Biochemist: The target is a bacterial transcriptional regulator of the BadM/Rrf2 family.

Target sequence: MRLGNTTKYAFESLAYLIRSHARDEWAQIADIAAASGIPRKYLEQVLLDLKTGGILESKKGQGGGYRLSRSPDEISIGQVLGAIQGELLPLPEWLEDEGAAFSTDSGLGDVVRQARDTVKRLFEQTSIEVLVCRPNSWV

Starting nanobody, numbered sequentially along the chain: QWQLVESGGGLVQAGGSLRLSCTASGFTISKFIFFWYRQTAGNEREWVAFILSKGFALYADSVKGRFTISRDNAKNTVYLQMNSLKPEDTAVYYCAAKTSAEGRLSWGQGTPVTVSS

Co-folded model of the target and the binder:
């Protein structure tokens, strides 16, 4: 699993979009870029990927921009990662190779699948609400 | 008006258990994120746990495996089950809530917990 800068930009954008969602506002790219400091070229692609993945919707014209397609509690971390990266934890092909020395007669495959499924379940069960939960914040 | 009221604090021997309750009035908790914090004299409030509106929870390292946060939307109440208590768990425990939207935490008044050795 690799969580690169594109993933970071996606979550930073979503943190902004949660706030604009609370105000029932569409967010323009320029405003997201100004608040986040994300280079505009990368931000454009991130927002497009999130829209294509069903996380965001867009509206053209004056007063338009981007917004969450639904309430933050209905959008999972797993859905966001799927939209940005696709298959988050693909099993290596050699683990699925029935001719490999260990894949048919060892528990390694079961352990790896269980680990992947555990991580996927965690991400699927965690909404983007977590982006506004700061453990050391009490304001 | 919105109000959070903690209860269930008190004096307990080390190794014992307590269950704290945080009951909300004036609003329905189903869309709220809830937090427990604790504070010792002269220190900032320390985060203990949170629970998202659909029940996913996270814990501070110092309480993992010993404390469990839960919610009962029908009773409009959030709980903190504290097991295997240690003297260092002695603090005033605060419940706090917010929506997933932007906003400040709404706080209860706190319930004191003392763990004697």
């Amino acid at each position: 699993m690799r969580l690169g800068n594109t993933t970071k930009y996606a979550f930073e954008s979503l943190a902004y979009l949660i706030r604009s969602h609370a105000r029932d506002e569409w967010a323009q790219i320029a405003d997201i870029a100004a608040a986040s400091g994300i280079p505009r070229k990368y931000l454009e692609q991130v927002l497009l990927d999130l829209k294509t993945g069903g996380i965001l919707e867009s509206k053209k014209g004056q007063g338009g921009g981007y917004r969450l397609s639904r309430s933050p509690d209905e959008i999972s971390i797993g859905q966001v990662l799927g939209a940005i990266q696709g298959e988050l934890l693909p099993l290596p092909e050699w683990l699925e190779d029935e001719g490999a020395a260990f894949s048919t007669d060892s528990g390694l495959g079961d352990v790896v699948r269980q680990a992947r499924d555990t991580v996927k379940r965690l991400f699927e069960q965690t909404s983007i609400e977590v982006l506004v939960c700061r453990p050391n914040s009490w304001v | 008006q919105w109000q959070l009221v903690e209860s269930g604090g008190g004096l307990v021997q080390a190794g014992g258990s307590l269950r704290l309750s945080c009951t909300a009035s004036g609003f329905t908790i189903s869309k709220f994120i809830f937090f427990w914090y604790r504070q010792t004299a002269g220190n900032e409030r320390e985060w203990v746990a949170f629970i998202l509106s659909k029940g996913f929870a996270l814990y501070a390292d110092s309480v993992k495996g010993r404390f469990t946060i839960s919610r009962d939307n029908a009773k409009n109440t959030v709980y903190l089950q504290m097991n295997s208590l240690k003297p260092e768990d002695t603090a005033v425990y605060y419940c706090a809530a917010k929506t997933s939207a932007e906003g400040r935490l709404s706080w209860g008044q706190g319930t004191p917990v003392t763990v004697s050795s």

Structural biologist: All structures and effects on binding described here come from computational prediction, not laboratory measurement.

Biochemist: How does the first trial, K98V+E102Y, compare with the starting baseline?

Structural biologist: It ranks worse. In the baseline's CDR3, Lys98 hydrogen-bonds to the backbone of target Val132, while Glu102 rests against target Arg19 and forms a salt bridge with Arg23. The variant has no reliable placement, and either lost charge could be responsible.

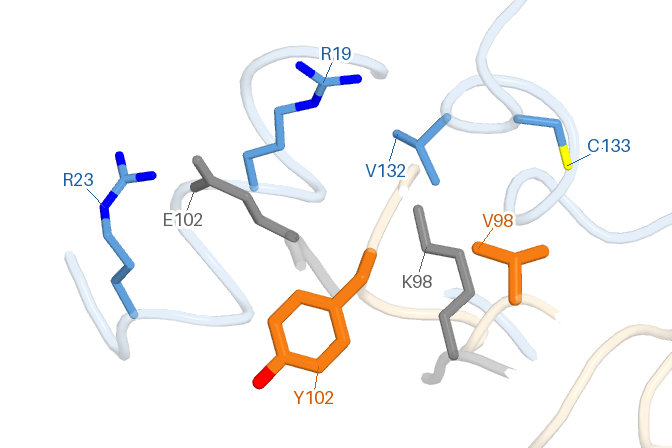
K98V+E102Y, with old side chains in gray, new ones in orange, and target Arg19, Arg23, Val132 and Cys133 in blue. The close-ups each come from a single predicted structure, whose polar contacts are dashed; the text follows the consensus of the predictions, so the two can differ.

Biochemist: What about K54Y+S100N?

Structural biologist: That pair ranks worse. Lys54 in CDR2 originally lies against target Asp73, and Ser100 in CDR3 against target Pro72 and Glu129. Removing a positive charge beside an aspartate may hurt, but the new binding mode is uncertain.

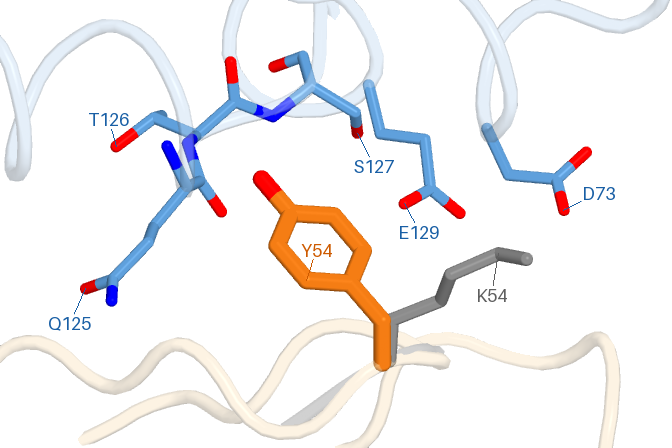
K54Y laid onto the baseline pose, near target Asp73, Thr126 and Glu129.

Biochemist: And T28S+L52A?

Structural biologist: It also ranks worse, with no dependable pose. Thr28 in CDR1 has no consistent target contact, whereas Leu52 in CDR2 leans on target Glu129. Shortening the leucine seems the likelier cause, though the trial doesn't isolate it.

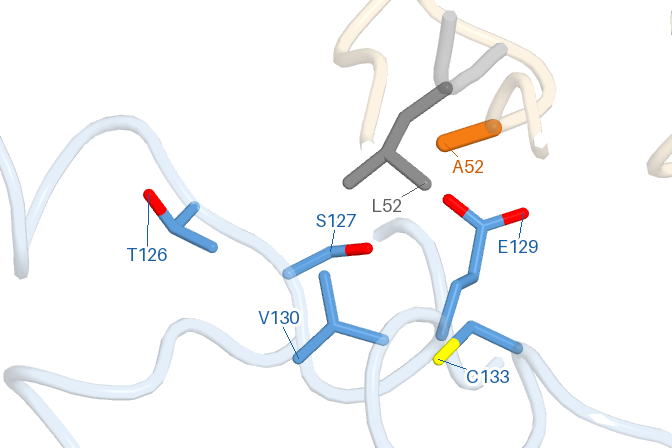
L52A beside target Glu129, Val130 and Cys133.

Biochemist: How does L52G+S100V fare?

Structural biologist: Worse than the baseline. Glycine removes the binder's Leu52 side chain from target Glu129, while valine replaces the small, polar Ser100 beside target Pro72. The complex is too uncertain to show what either new residue does.

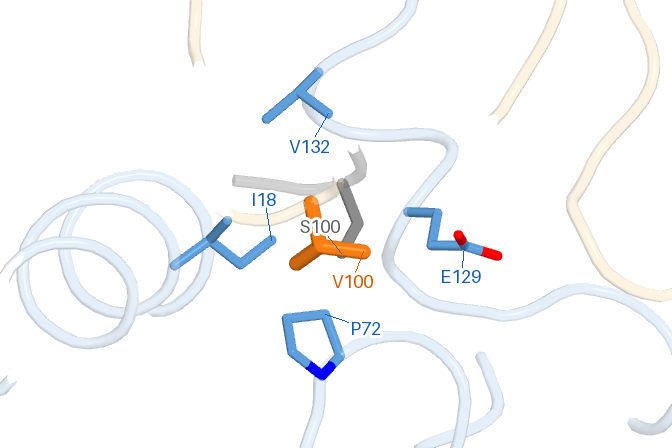
S100V superimposed on the baseline pose, among target Ile18, Pro72, Glu129 and Val132.

Biochemist: What does E102R do alone?

Structural biologist: The design ranks worse and cannot be placed with confidence. The binder's Glu102 faces target Arg19 and Arg23, so reversing its charge plausibly trades a salt bridge for repulsion.

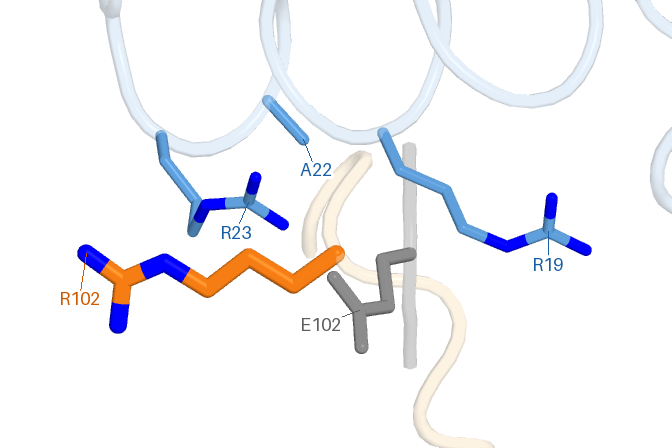
E102R with target Arg19, Ala22 and Arg23.

Biochemist: And K31A, in CDR1?

Structural biologist: This one ranks worse too. The binder's Lys31 forms a salt bridge with target Asp73, which alanine cannot make. No clear pose emerges, suggesting that the charge pair helps position the loop.

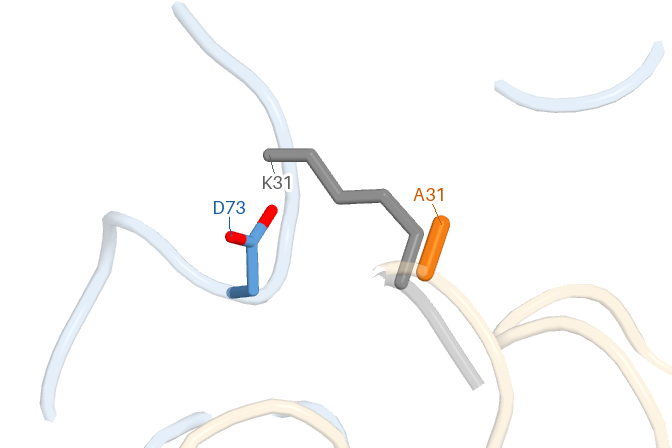
K31A and target Asp73.

Biochemist: What happens with R104Y?

Structural biologist: It ranks about the same, so the baseline stays. Neither arginine nor tyrosine at this CDR3 position steadily touches the target, which may explain the tolerance. Nearby, the binder's Ser100 loses its contact with target Pro72.

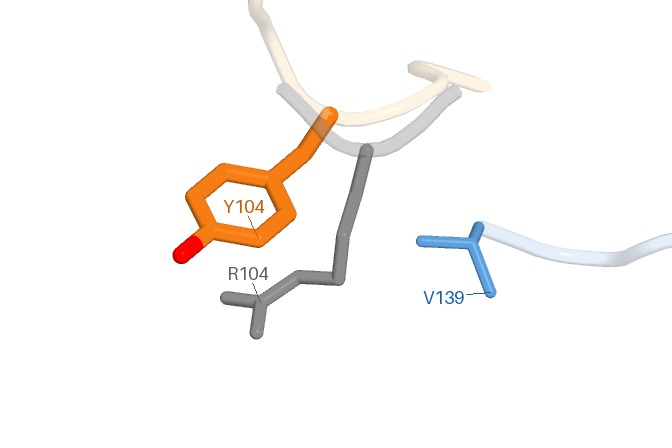
R104Y shown with target Val139.

Biochemist: Where does L52G+L105P land?

Structural biologist: It ranks worse. Both binder leucines contact the target in the baseline, Leu52 at Glu129 and Leu105, in CDR3, at Trp138. The variant's placement is unresolved, and I can't divide the blame between the substitutions.

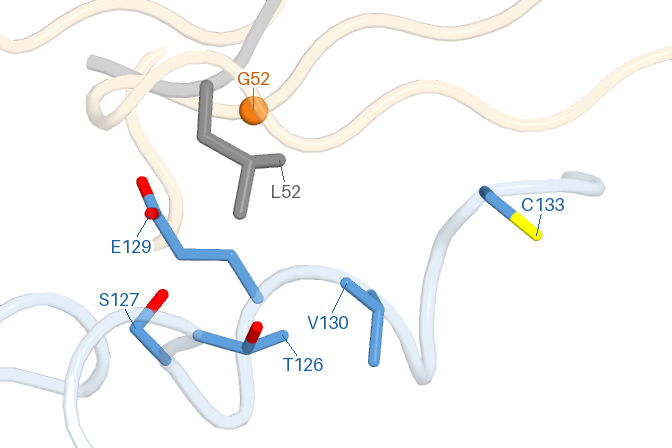
L52G near target Glu129, Val130 and Cys133.

Biochemist: How about F35L+F50Y?

Structural biologist: Again the variant ranks worse, without a trustworthy pose. Phe50 in CDR2 sits against target Cys133, which Phe35 in CDR1 only grazes. Losing one ring or adding a hydroxyl to the other may suit this largely nonpolar patch poorly.

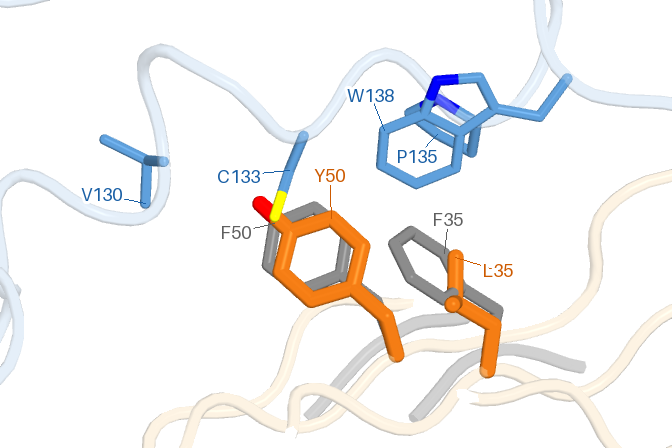
F35L+F50Y with target Val130, Cys133, Pro135 and Trp138.

Biochemist: What is the effect of I33Y?

Structural biologist: Tyrosine ranks worse. Ile33 in CDR1 fits against target Glu129 and Cys133. A large aromatic ring might crowd that spot, although the prediction doesn't settle on an arrangement.

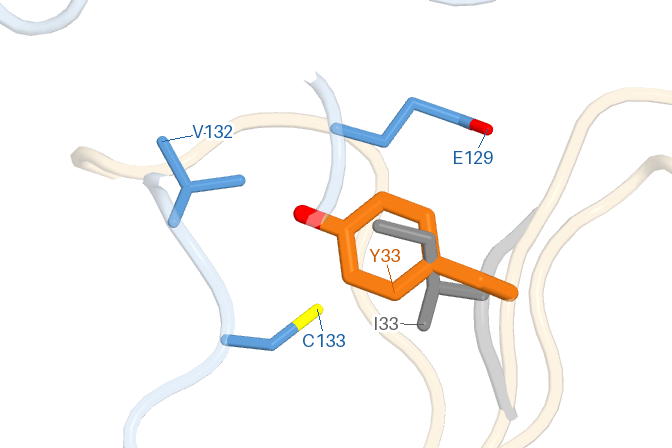
I33Y overlaid on the baseline pose, beside target Glu129, Val132 and Cys133.

Biochemist: And I33H+F56K?

Structural biologist: Together they rank worse. Polar residues replace the binder's Ile33, against target Glu129 and Cys133, and its CDR2 Phe56, against target Leu122 and Thr126. Lost nonpolar packing is a possible reason, but there is no reliable pose to inspect.

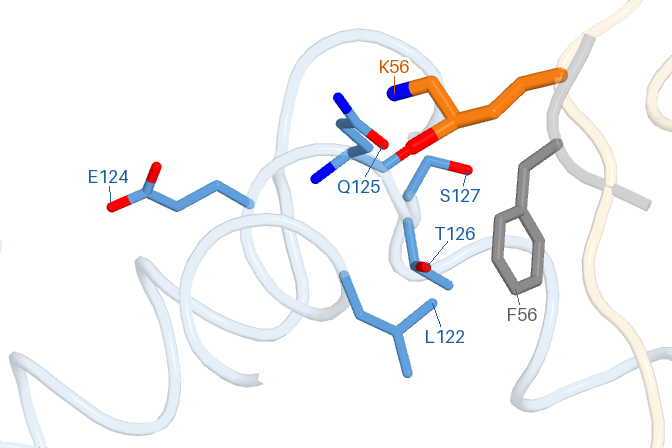
F56K near target Leu122, Gln125 and Thr126.

Biochemist: What comes of F56T+S100V?

Structural biologist: It ranks better and becomes the baseline. The binder's Thr56 gives up phenylalanine's contact with target Leu122, keeps Thr126, and hydrogen-bonds to the Gln125 backbone. Where Ser100 meets target Pro72 and Glu129, Val100 meets Ile18, Glu129 and Val132, aliphatic neighbors on either side probably suiting it. Neither substitution earns sole credit, but the earlier setback with L52G+S100V now looks more like the glycine's doing.

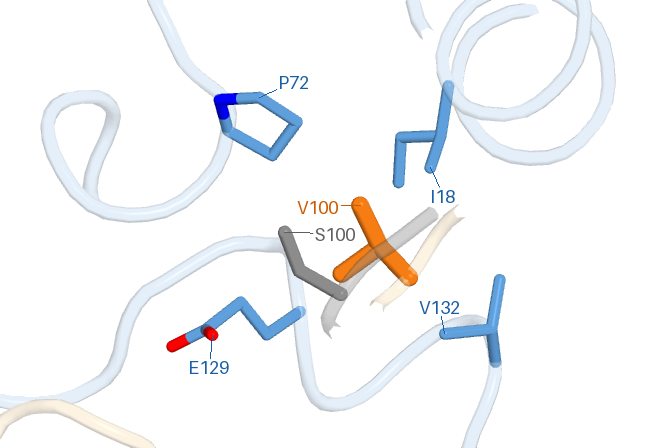
S100V among target Ile18, Pro72, Glu129 and Val132.

Biochemist: From that baseline, how does L52G+A101S do?

Structural biologist: It ranks far worse, and its docking is uncertain. The baseline's Leu52 covers target Glu129 and Val130, while Ala101 in CDR3 just brushes target Ala22. Every trial that shrinks Leu52 has suffered, which implicates that side chain, although it never changes alone.

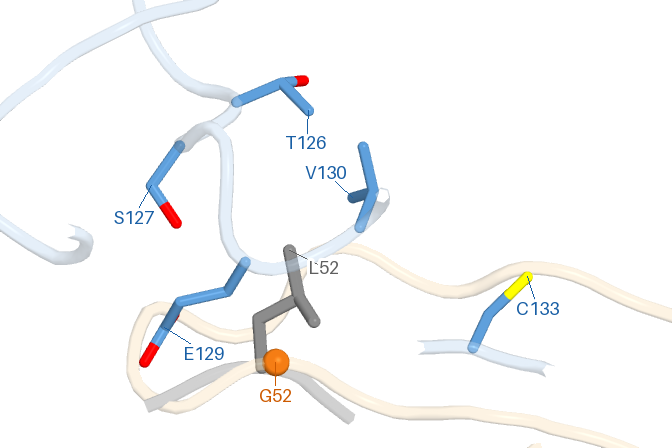
L52G with target Thr126, Glu129, Val130 and Cys133.

Biochemist: What about G103E?

Structural biologist: This substitution ranks far better and is carried forward. Gly103 in CDR3 has no steady target contact, and Glu103 only skims target Arg19. Elsewhere, framework Tyr37 gains contact with target Pro135. An acid near arginine may add attraction, and replacing glycine may steady the loop, but these modest contacts don't explain so large a gain.

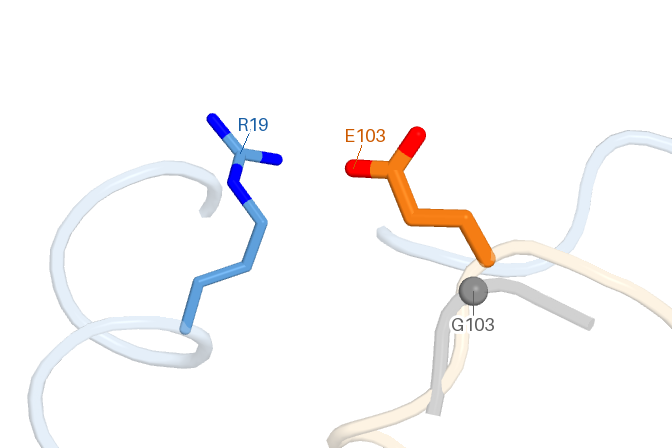
G103E and target Arg19.

Biochemist: And V100M?

Structural biologist: Methionine ranks far worse. It keeps valine's contacts with target Ile18, Glu129 and Val132 and adds Pro72, but the binder's Phe50 loses target Pro135. The longer side chain may overfill the site and shift the nanobody, so touching more residues need not mean fitting better.

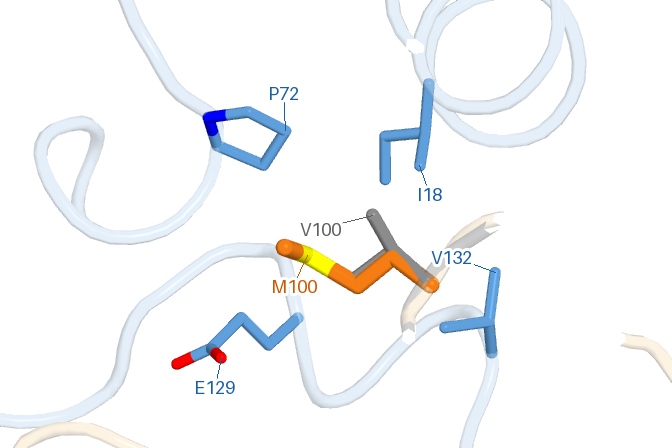
V100M among target Ile18, Pro72, Glu129 and Val132.

Biochemist: How does I33M+F35G compare?

Structural biologist: It ranks far worse. Both binder positions lose target Cys133: Met33 retains only Glu129, and Gly35 scarcely reaches Trp138. The binder's Phe50, Leu52 and Val100 also lose target Val130, Glu129 and Val132, respectively, although its Tyr37 gains Val139 and its Thr56 a hydrogen bond to Thr126. Removing the Phe35 ring may leave a gap that unsettles the surrounding packing.

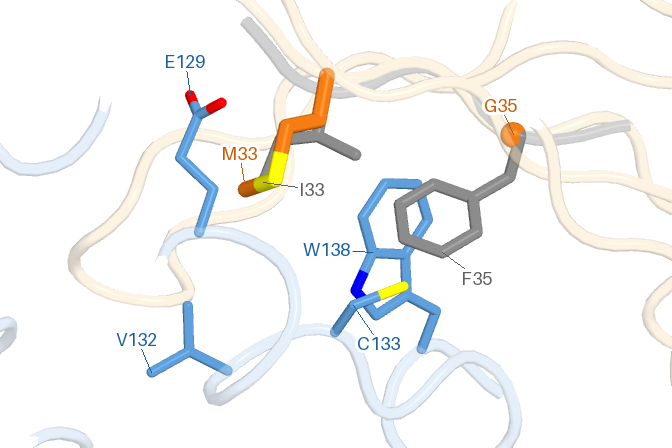
I33M+F35G with target Glu129, Val132, Cys133 and Trp138.

Biochemist: What happens with I33L+L105P?

Structural biologist: The pair ranks better, and both are kept. The binder's Leu33 retains target Glu129 but loses Cys133, so that contact appears dispensable at this position. Pro105 lies against target Trp138, as leucine does, and may stiffen CDR3. The binder's Phe35 gains Trp138, its Tyr37 trades Trp138 for Val139, and framework Arg45 also reaches Val139. This rearrangement around the target's C-terminus may explain the gain, but it can't be assigned to either substitution.

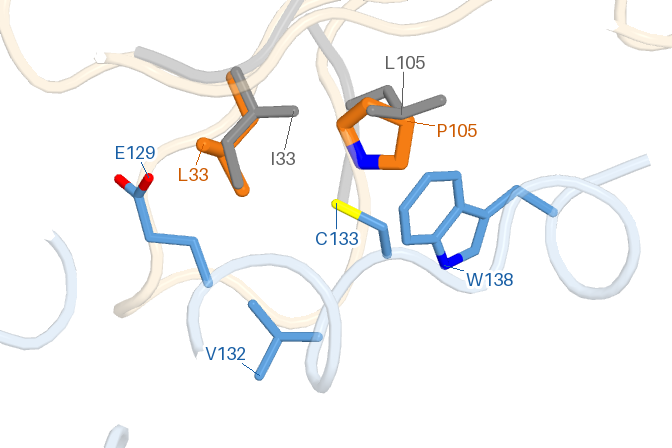
I33L+L105P with target Glu129, Val132, Cys133 and Trp138.

Biochemist: Which design ranks best overall?

Structural biologist: The one carrying I33L+F56T+S100V+G103E+L105P. It ranks far better than the start, and its interface is predicted with confidence.

Its sequence: QWQLVESGGGLVQAGGSLRLSCTASGFTISKFLFFWYRQTAGNEREWVAFILSKGTALYADSVKGRFTISRDNAKNTVYLQMNSLKPEDTAVYYCAAKTVAEERPSWGQGTPVTVSS

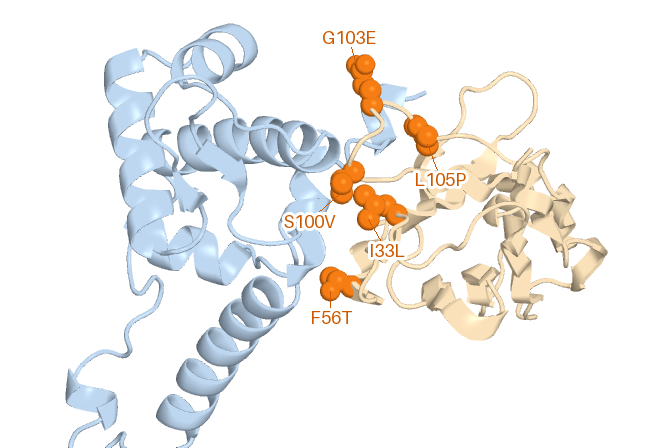
The whole final complex, with the target pale blue, the binder pale orange, and side chains that differ from the start as orange spheres.

Biochemist: So what does this target want from a binder?

Structural biologist: The predictions favor snug, nonpolar packing along the target's stretch from Glu129 to Val139. On the binder, that means medium-sized aliphatic residues, Leu33 and Leu52, against Glu129, and a compact Val100 by Ile18 and Val132. The binder's aromatic Phe35, Tyr37, Trp47 and Phe50 together cover target Cys133, Pro135, Trp138 and Val139, with Pro105 also against Trp138.

Around that core, they favor complementary polar groups: binder Lys31 and Lys54 paired with target Asp73, and hydrogen bonds from binder Ser53 to Glu129, Thr56 to the Gln125 backbone, and Lys98 to the Val132 backbone. Glutamate is preferred at binder positions 102 and 103, though neither forms a steady salt bridge in the final model, where Glu103 instead bonds through its backbone to target Trp138.

Single substitutions argue against removing the charge at binder position 31, reversing it at 102, or placing tyrosine at 33 or methionine at 100. Paired ones suggest, less directly, that shrinking Leu52 or Phe35 also weakens predicted binding.